# Designing a minibinder against a pyridoxamine 5'-phosphate oxidase domain protein

The target is a pyridoxamine 5'-phosphate oxidase N-terminal domain-containing protein.

Target sequence: MAELTADVRALFDGANFATVTSLNADGSPQASVVWAKTDGDDVVFSTVRGRRKDLNFARDPRTAIVVVDHVNPYRYAEVRGKVTVTEDPTGALIDELSHKYTGKSWVEAHAGAERLIVRVIPERVYLRG

The binder was an 87-residue, largely helical miniprotein.

Starting design: DSPEEELERLRALIREGLRTGRLDEEFERRLRRFPRYAGAVRAVRSAARAARAGNRREARIALISILFGLDPDDDSPFAQQERRYNQ

Predicted complex (target, then binder):
Amino acid sequence: MAELTADVRALFDGANFATVTSLNADGSPQASVVWAKTDGDDVVFSTVRGRRKDLNFARDPRTAIVVVDHVNPYRYAEVRGKVTVTEDPTGALIDELSHKYTGKSWVEAHAGAERLIVRVIPERVYLRG
Amino acid sequence: DSPEEELERLRALIREGLRTGRLDEEFERRLRRFPRYAGAVRAVRSAARAARAGNRREARIALISILFGLDPDDDSPFAQQERRYNQ
């Protein structure tokens, strides 16, 4: 288990876009852009039940998530680890992230969407720049 | 069924309902077979009830929206934010 250092936390807690990876059924990689933050010793982001990454993580929890400083694009952090996925029935996490990144509350576009918390438990932490 | 297989079956049922317009009690009975996607199922049942009450256009719009929310490759919130940003 690896610790999130202060500089890594600052990157994830700033309004920087993160790229998260998961593994498709055939082992090929899938990547997507997410809003993220730290929560205790972990990195968290929100998804919807049924998204590709949700389906992929149900099969294989391994991930890497990279955040690049939007001010200095040569500065970035990578966290490698495993995810856990839990319910977020009120959408509290996506709403908090919406405020952080846009200054506005989150409004769900699709009826029936079920929000989930994806928690990245760090195993390796890497910082450059 | 895996979560992905169950999702594919649910999406197929919704597309069938859109194509045929038949959102009757038999359609709703078939919705009981998707325990992983209970939230989407509740929304589909609500749309089906609206259609039977005469609100067929609203029901169709709702079903299309639900299908987009069930698309594994839909990229919200990022896609949702991009649309807001460009309006």

The site on the target comprises a strongly charged segment from R49 to R59, a loop running from W106 to E114, and a nonpolar patch around F17, V33, V34 and W35. All structures and binding effects described here were computed, and only experiments could confirm them.

Each variant was built on the best design so far, called the template, and compared with it. Swaps always refer to binder residues.

## The first helix and the nonpolar patch

The first variant, E4N/A38S/I66G, was predicted to weaken binding greatly, and the starting design remained the template. Binder E4 had formed a salt bridge with target R52 and rested against L55, while I66 had touched target A111. The variant could not be placed reliably on the target. Loss of the charge, or a flexible glycine inside helix 4, could have contributed.

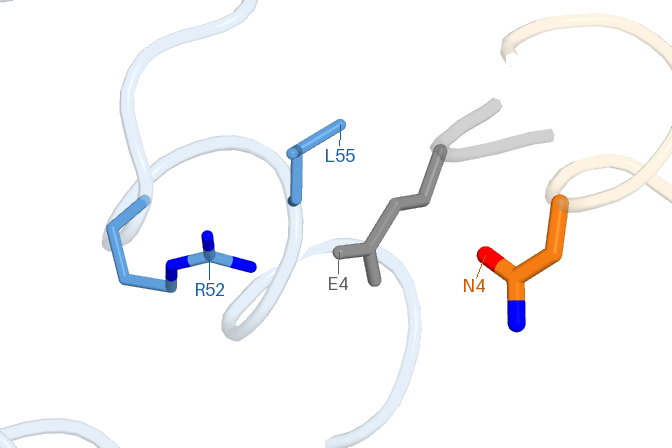
E4N overlaid on the earlier pose near target R52 and L55, with the old side chain gray, the new one orange and target residues blue. In every panel, a dashed line is a polar contact in that particular model; only those that persist from model to model count as bonds in the text.

With R33S/F78P, the modelled interaction got stronger, and this variant became the template. Position 33 made no lasting contact in either form. At the start of binder helix 5, F78 had touched target F17 and V33, whereas proline lay against V33, V34 and W35. Proline suits a helix's first turn, and its compact ring may fit this patch more closely. An unfavorable approach between binder R84 and target K104 also disappeared.

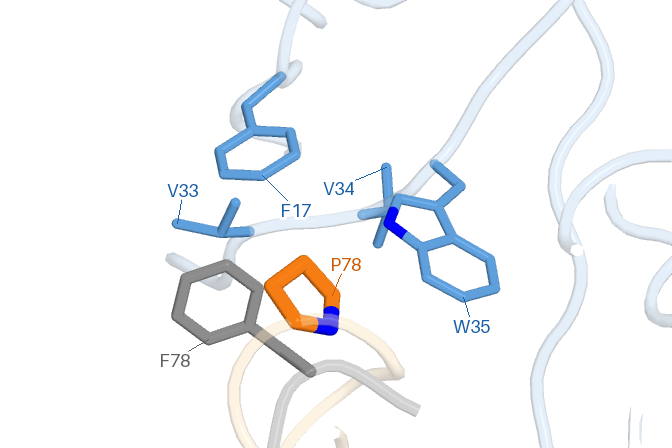
F78P beside target F17, V33, V34 and W35.

## The charged segment and the H110 loop

E4P/G69M was predicted to be severely damaging and was discarded. Proline kept the contact with target L55 but gave up the R52 salt bridge. Methionine, in helix 4, reached target H110, G112 and A113, but the binder shifted, losing its G39 backbone hydrogen bond to target E114 and its I66 contact with A111. Position 69 may have too little room for a long side chain.

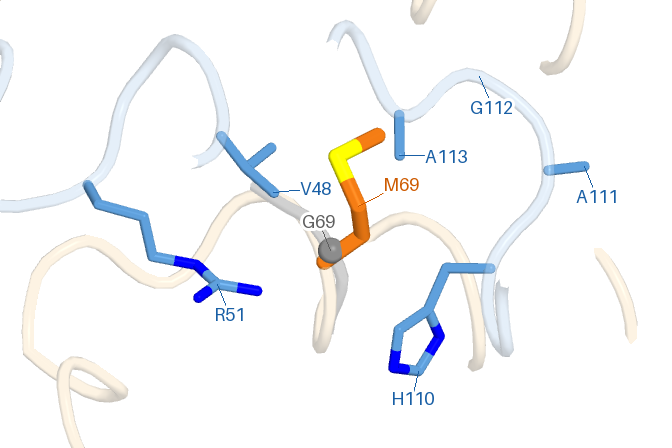
G69M among target V48, R51 and H110 to A113.

The variant A40P/P72D/R84E sharply diminished predicted binding, leaving the template unchanged. Binder A40 and P72 had formed backbone hydrogen bonds with target G112 and R52, respectively, and both bonds vanished. Proline has no amide hydrogen to donate, which may explain the loss at position 40. D72 gained a salt bridge to R52 but left L55, and E84 lacked the arginine's contact with target W106.

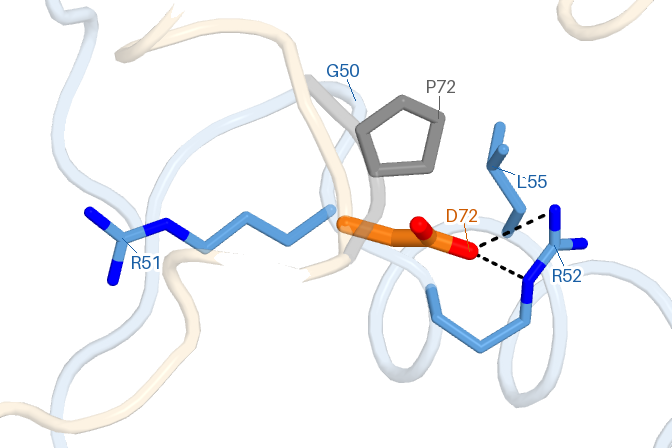
P72D near target G50, R51, R52 and L55.

F68K/D74A was predicted to boost binding and supplied the next template. In helix 4, F68 had only grazed target H110, whereas lysine settled against it, perhaps through the flexible hydrocarbon part of its side chain. In the following loop, alanine touched target R51 as aspartate had, so that contact did not require an acid. The separate contributions of the swaps were unresolved.

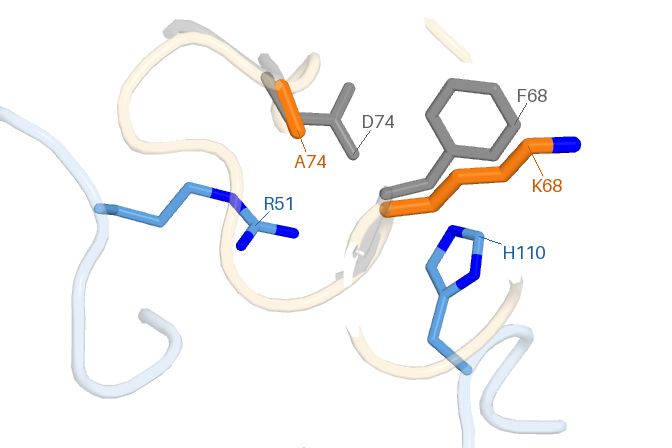
D74A and F68K with target R51 and H110.

Introducing A38G/Q81K left predicted binding essentially unchanged, and the template was kept. Binder position 38 only skimmed target E114 with either residue. Q81 in helix 5 had touched target W35, while lysine found no lasting partner, suggesting that this contact contributed little.

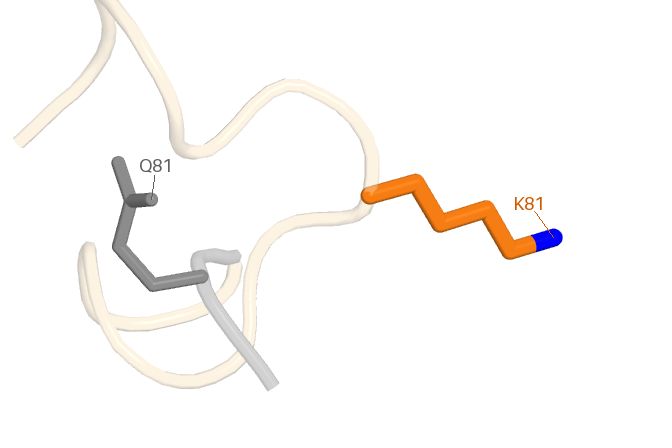
Q81K, with the old binder overlaid on the new pose and no target residue near enough to draw.

For S65L/K68L, the modelled interaction got weaker, so neither swap was retained. L65 preserved the backbone hydrogen bond to target H110 but lacked the hydroxyl through which serine had bonded to the A111 backbone. L68 made only glancing contact with H110. Greater hydrophobicity seemed a poor exchange for the original fit along this loop.

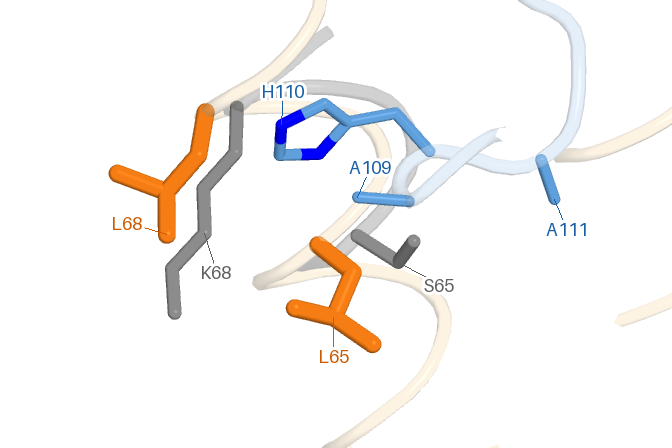
S65L and K68L beside target A109, H110 and A111.

A40I/A74L was likewise predicted to diminish binding and was dropped. I40, in helix 3, pressed against target G112, which alanine had merely brushed, and L74 kept the R51 contact. Binder P77 even gained contact with target I94. These contacts did not explain the decline, although larger side chains may be awkward to accommodate at these positions.

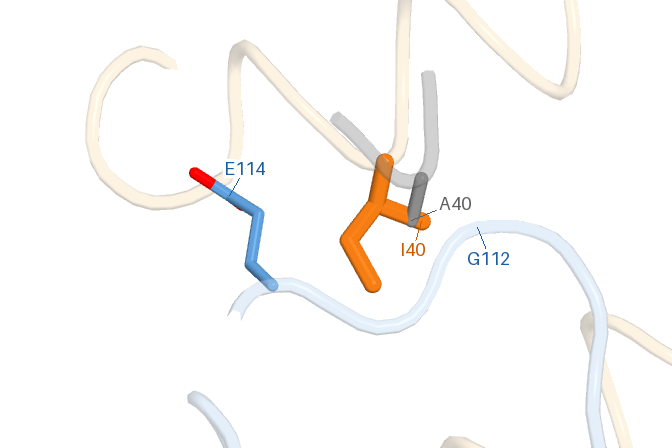
A40I next to target G112 and E114.

The loop swaps R36N/D73G weakened predicted binding and were not carried forward. Binder R36 had formed a salt bridge with target D54, and D73 another with target R52; both were lost. N36 kept the backbone hydrogen bond to target R49 and removed the nearby like charge, but that relief apparently did not compensate.

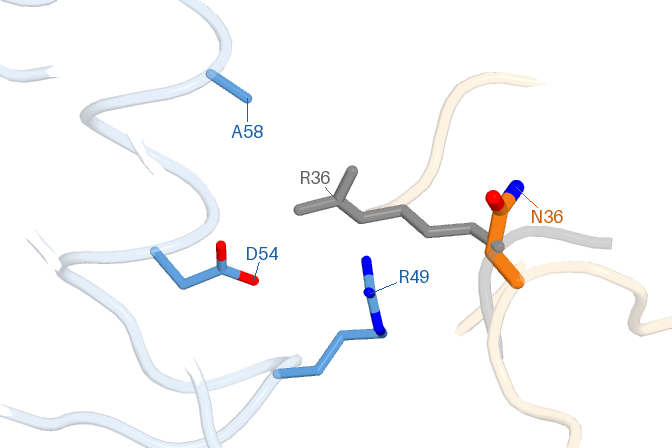
R36N near target R49, D54 and A58.

## The periphery and the W106 edge

E6R/R45I/E82A was predicted to be tolerated, with no clear gain, so the template stood. These positions, in binder helices 1, 3 and 5, had no persistent target partner before or after, consistent with the neutral result. Binder R36 gained a contact with target R49 to no evident effect.

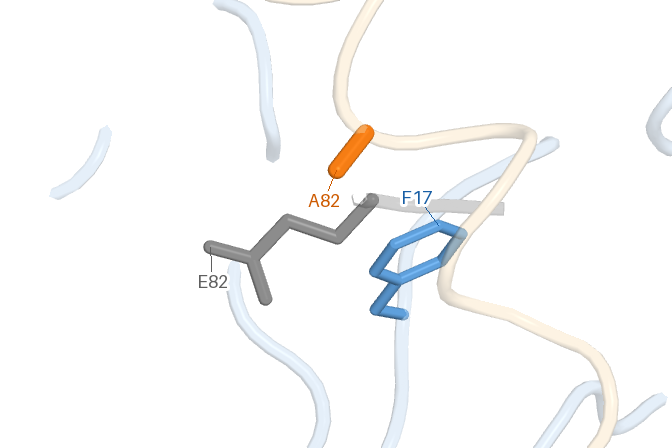
E82A near target F17, with the old binder overlaid on the new pose.

With E4D/S76Y, the modelled interaction was about as strong as before, and the swaps were set aside. D4 stayed against target L55 and formed a salt bridge with R59 in place of R52. Y76 exchanged serine's hydrogen bond to target K53 for contact with A109. As the binder shifted, R84 engaged target W106 and V107 and Y85 reached V33, while contacts made by A74, P77 and P78 were lost. Gains and losses may have cancelled.

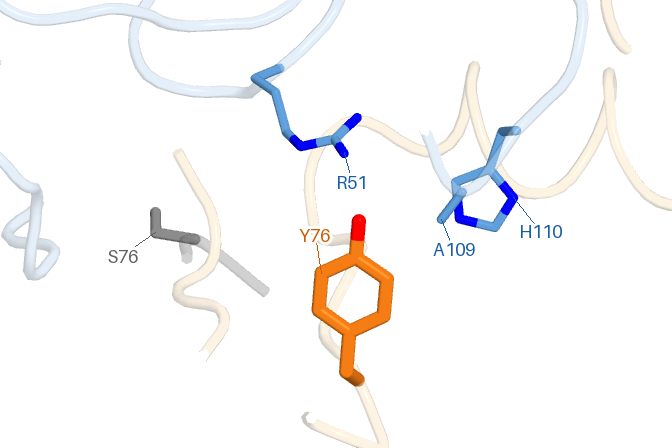
S76Y near target R51, A109 and H110, with the old binder overlaid on the new pose.

Q80E/Y85R/N86R, all in helix 5, was predicted to be advantageous and was adopted as the template. E80 lay against target W106, which glutamine had scarcely reached. Neither new arginine made a lasting contact, but binder P77 now touched target I94, and R84 met W106 and hydrogen-bonded to the V107 backbone. The swaps may have seated the helix better, possibly helped by attraction between E80 and R84 a turn apart.

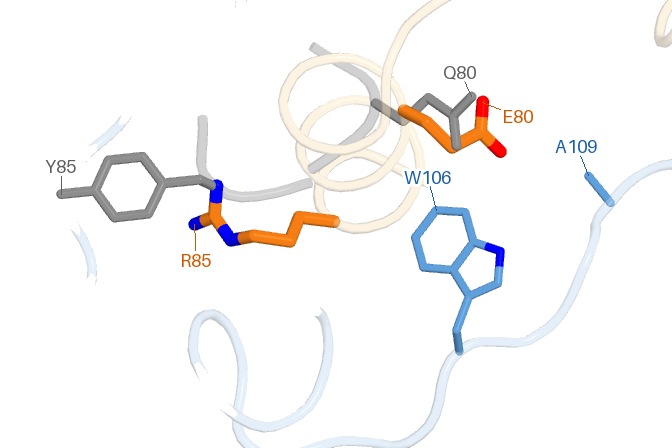
Q80E and Y85R with target W106 and A109.

Predicted binding fell with R36D/R84A, which was rejected. D36 retained the backbone hydrogen bond to target R49 but, being acidic, could not form the salt bridge with D54. A84 was too short to maintain the W106 and V107 contacts. A new hydrogen bond from binder S76 to the target V33 backbone seemingly did not offset these losses.

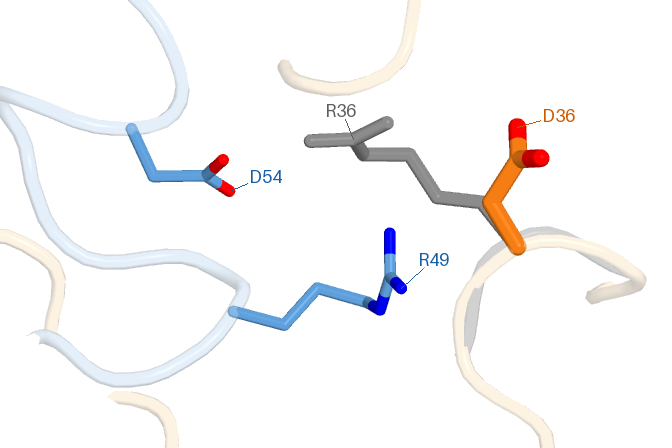
R36D beside target R49 and D54.

## The nonpolar patch and its flanking loops

L7D/A38V/P77K was predicted to be highly damaging, and the template was retained. Binder L7 had rested against target G50, and P77 against W35, I94 and W106, while A38 was marginal to the interface. No dependable binding arrangement emerged for the variant. Placing charges at these nonpolar contacts was a plausible cause.

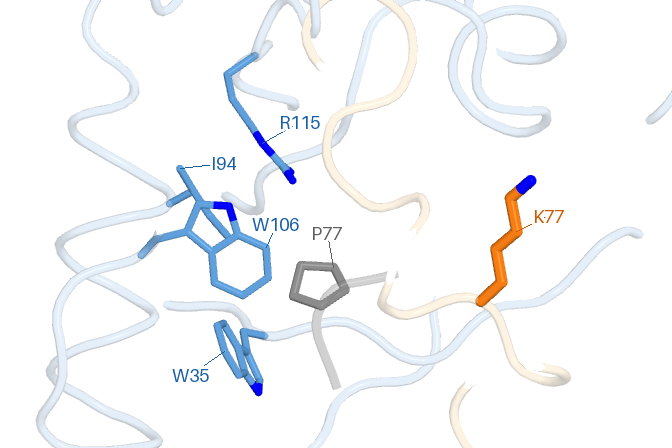
P77K overlaid on the earlier pose near target W35, I94, W106 and R115.

The modelled interaction became much weaker with K68D/P78F, so this variant was discarded. The short aspartate hardly reached target H110. Proline had by now been touching target F17, V33, V34 and W35, and phenylalanine kept only F17 and V33. Elsewhere, binder S76 traded its hydrogen bond to target K53 for one to the V33 backbone, and E4 lost a salt bridge to R59.

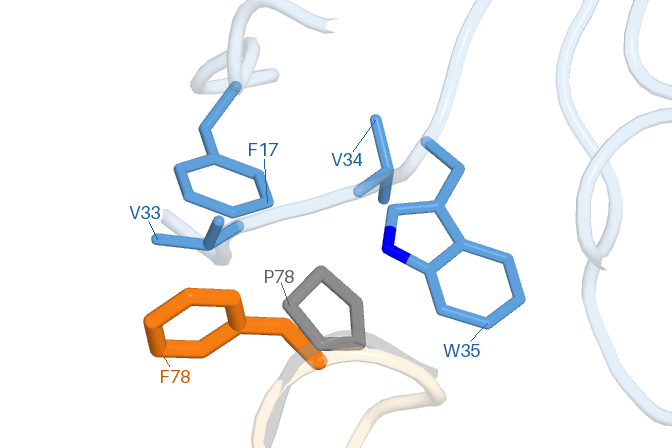
P78F beside target F17, V33, V34 and W35.

A74F/P78F also weakened predicted binding greatly and was not kept. F78 touched only target V33. F74 reached target H110 as well as R51 but lost the backbone hydrogen bond to R51, while binder S65 lost its hydrogen bonds to H110, perhaps through crowding. The E4 salt bridge disappeared again. Together, this variant and the preceding one supported proline at position 78, though neither tested it alone.

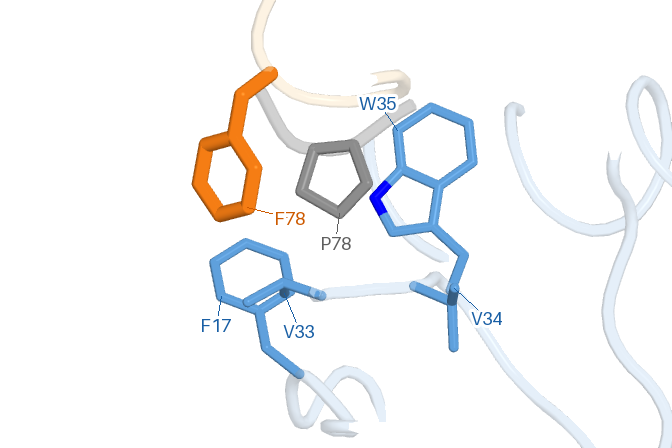
P78F, in the variant also carrying A74F, near target F17, V33, V34 and W35.

For R36P/S65G/A74E, predicted binding dropped steeply, and the template stayed. The model gave no trustworthy placement from which to read contacts. The swaps removed the arginine that paired with target D54 and the serine hydroxyl that bonded to the H110 loop, and put a longer, charged side chain beside target R51. Any of these could have mattered.

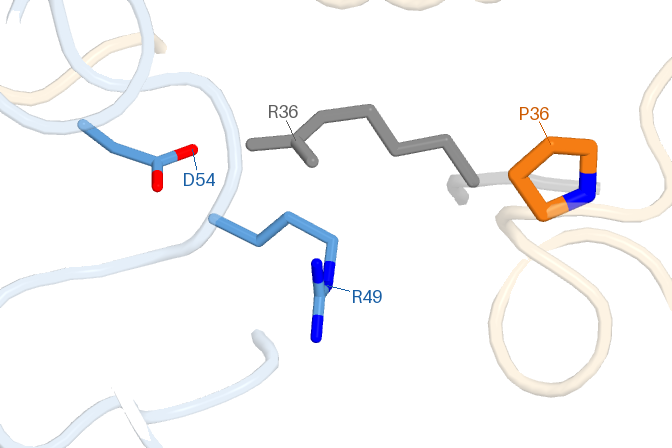
R36P overlaid on the earlier pose near target R49 and D54.

D73Y/P77L was predicted to diminish binding and was passed over. Y73 touched and hydrogen-bonded to target R52, but without a salt bridge. L77 left target I94 and W106 for F17, V33, V34 and W35, apparently encroaching on binder P78, which lost its V33 contact. Binder S65 also lost a hydrogen bond to H110, and E4 its salt bridge to R59.

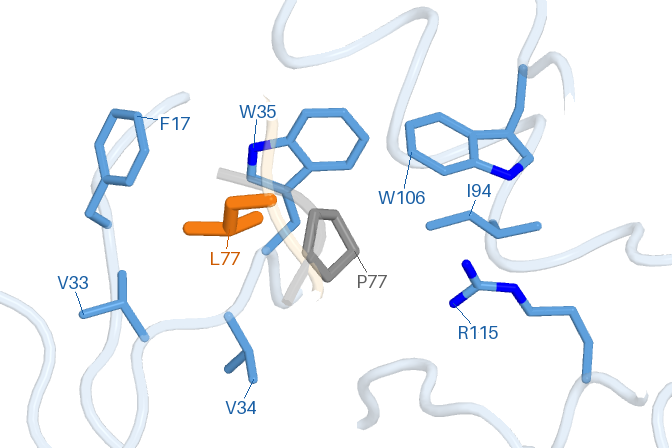
P77L among target F17, V33, V34, W35, I94 and W106.

With K68N/E80Q, the modelled interaction got weaker, and the template again held. N68 only brushed target H110, and binder S65 exchanged a hydrogen bond to H110 for one to the A111 backbone. Q80 still touched target W106, but binder R84 no longer did, and A43 left target A111. Both replaced residues may have helped to position their neighbors.

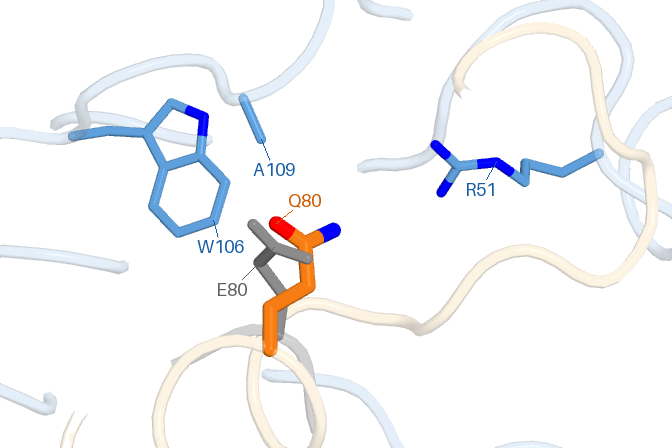
E80Q near target R51, W106 and A109.

## The interface as a whole

The best design carried R33S/F68K/D74A/F78P/Q80E/Y85R/N86R. It was predicted to bind far more strongly than the starting design, and its interface was modelled with confidence.

Final design: DSPEEELERLRALIREGLRTGRLDEEFERRLRSFPRYAGAVRAVRSAARAARAGNRREARIALISILKGLDPDADSPPAEQERRRRQ

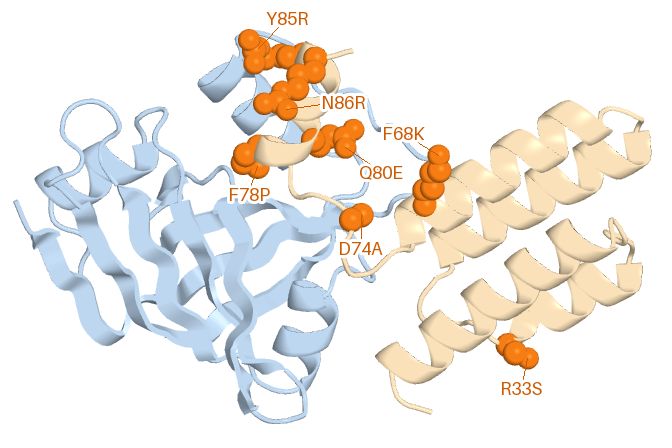
The final complex, with the target pale blue, the binder pale orange and side chains that differ from the start shown as orange spheres.

Because every variant combined swaps, preferences at individual positions remain inferences. At the target's nonpolar patch, the predictions favor compact rings: binder P77 against W35, I94 and W106, and P78 against F17, V33, V34 and W35. Binder E80 and R84 complete this side by lying against target W106, with R84 also bonding to the V107 backbone.

Along the target's H110 loop, they favor a small hydrogen-bonding serine at binder position 65 and a long, flexible lysine at 68, supported by I66 against target A111. Small residues at 40, 69 and 74 appear to let the binder's backbone approach target G112 and R51. The target's charged segment is best matched by binder R36 opposite D54, D73 opposite R52 and an acid at position 4, with L7 against target G50 and P72 against R52 and L55.

The predictions argue against bulk at binder positions 40, 69, 74, 77 and 78, charges at 7 and 77, and removal of the salt bridges or the S65 hydroxyl. Positions 6, 45 and 82 appear permissive. Added contacts were generally a poor bargain when they came at the cost of existing hydrogen bonds.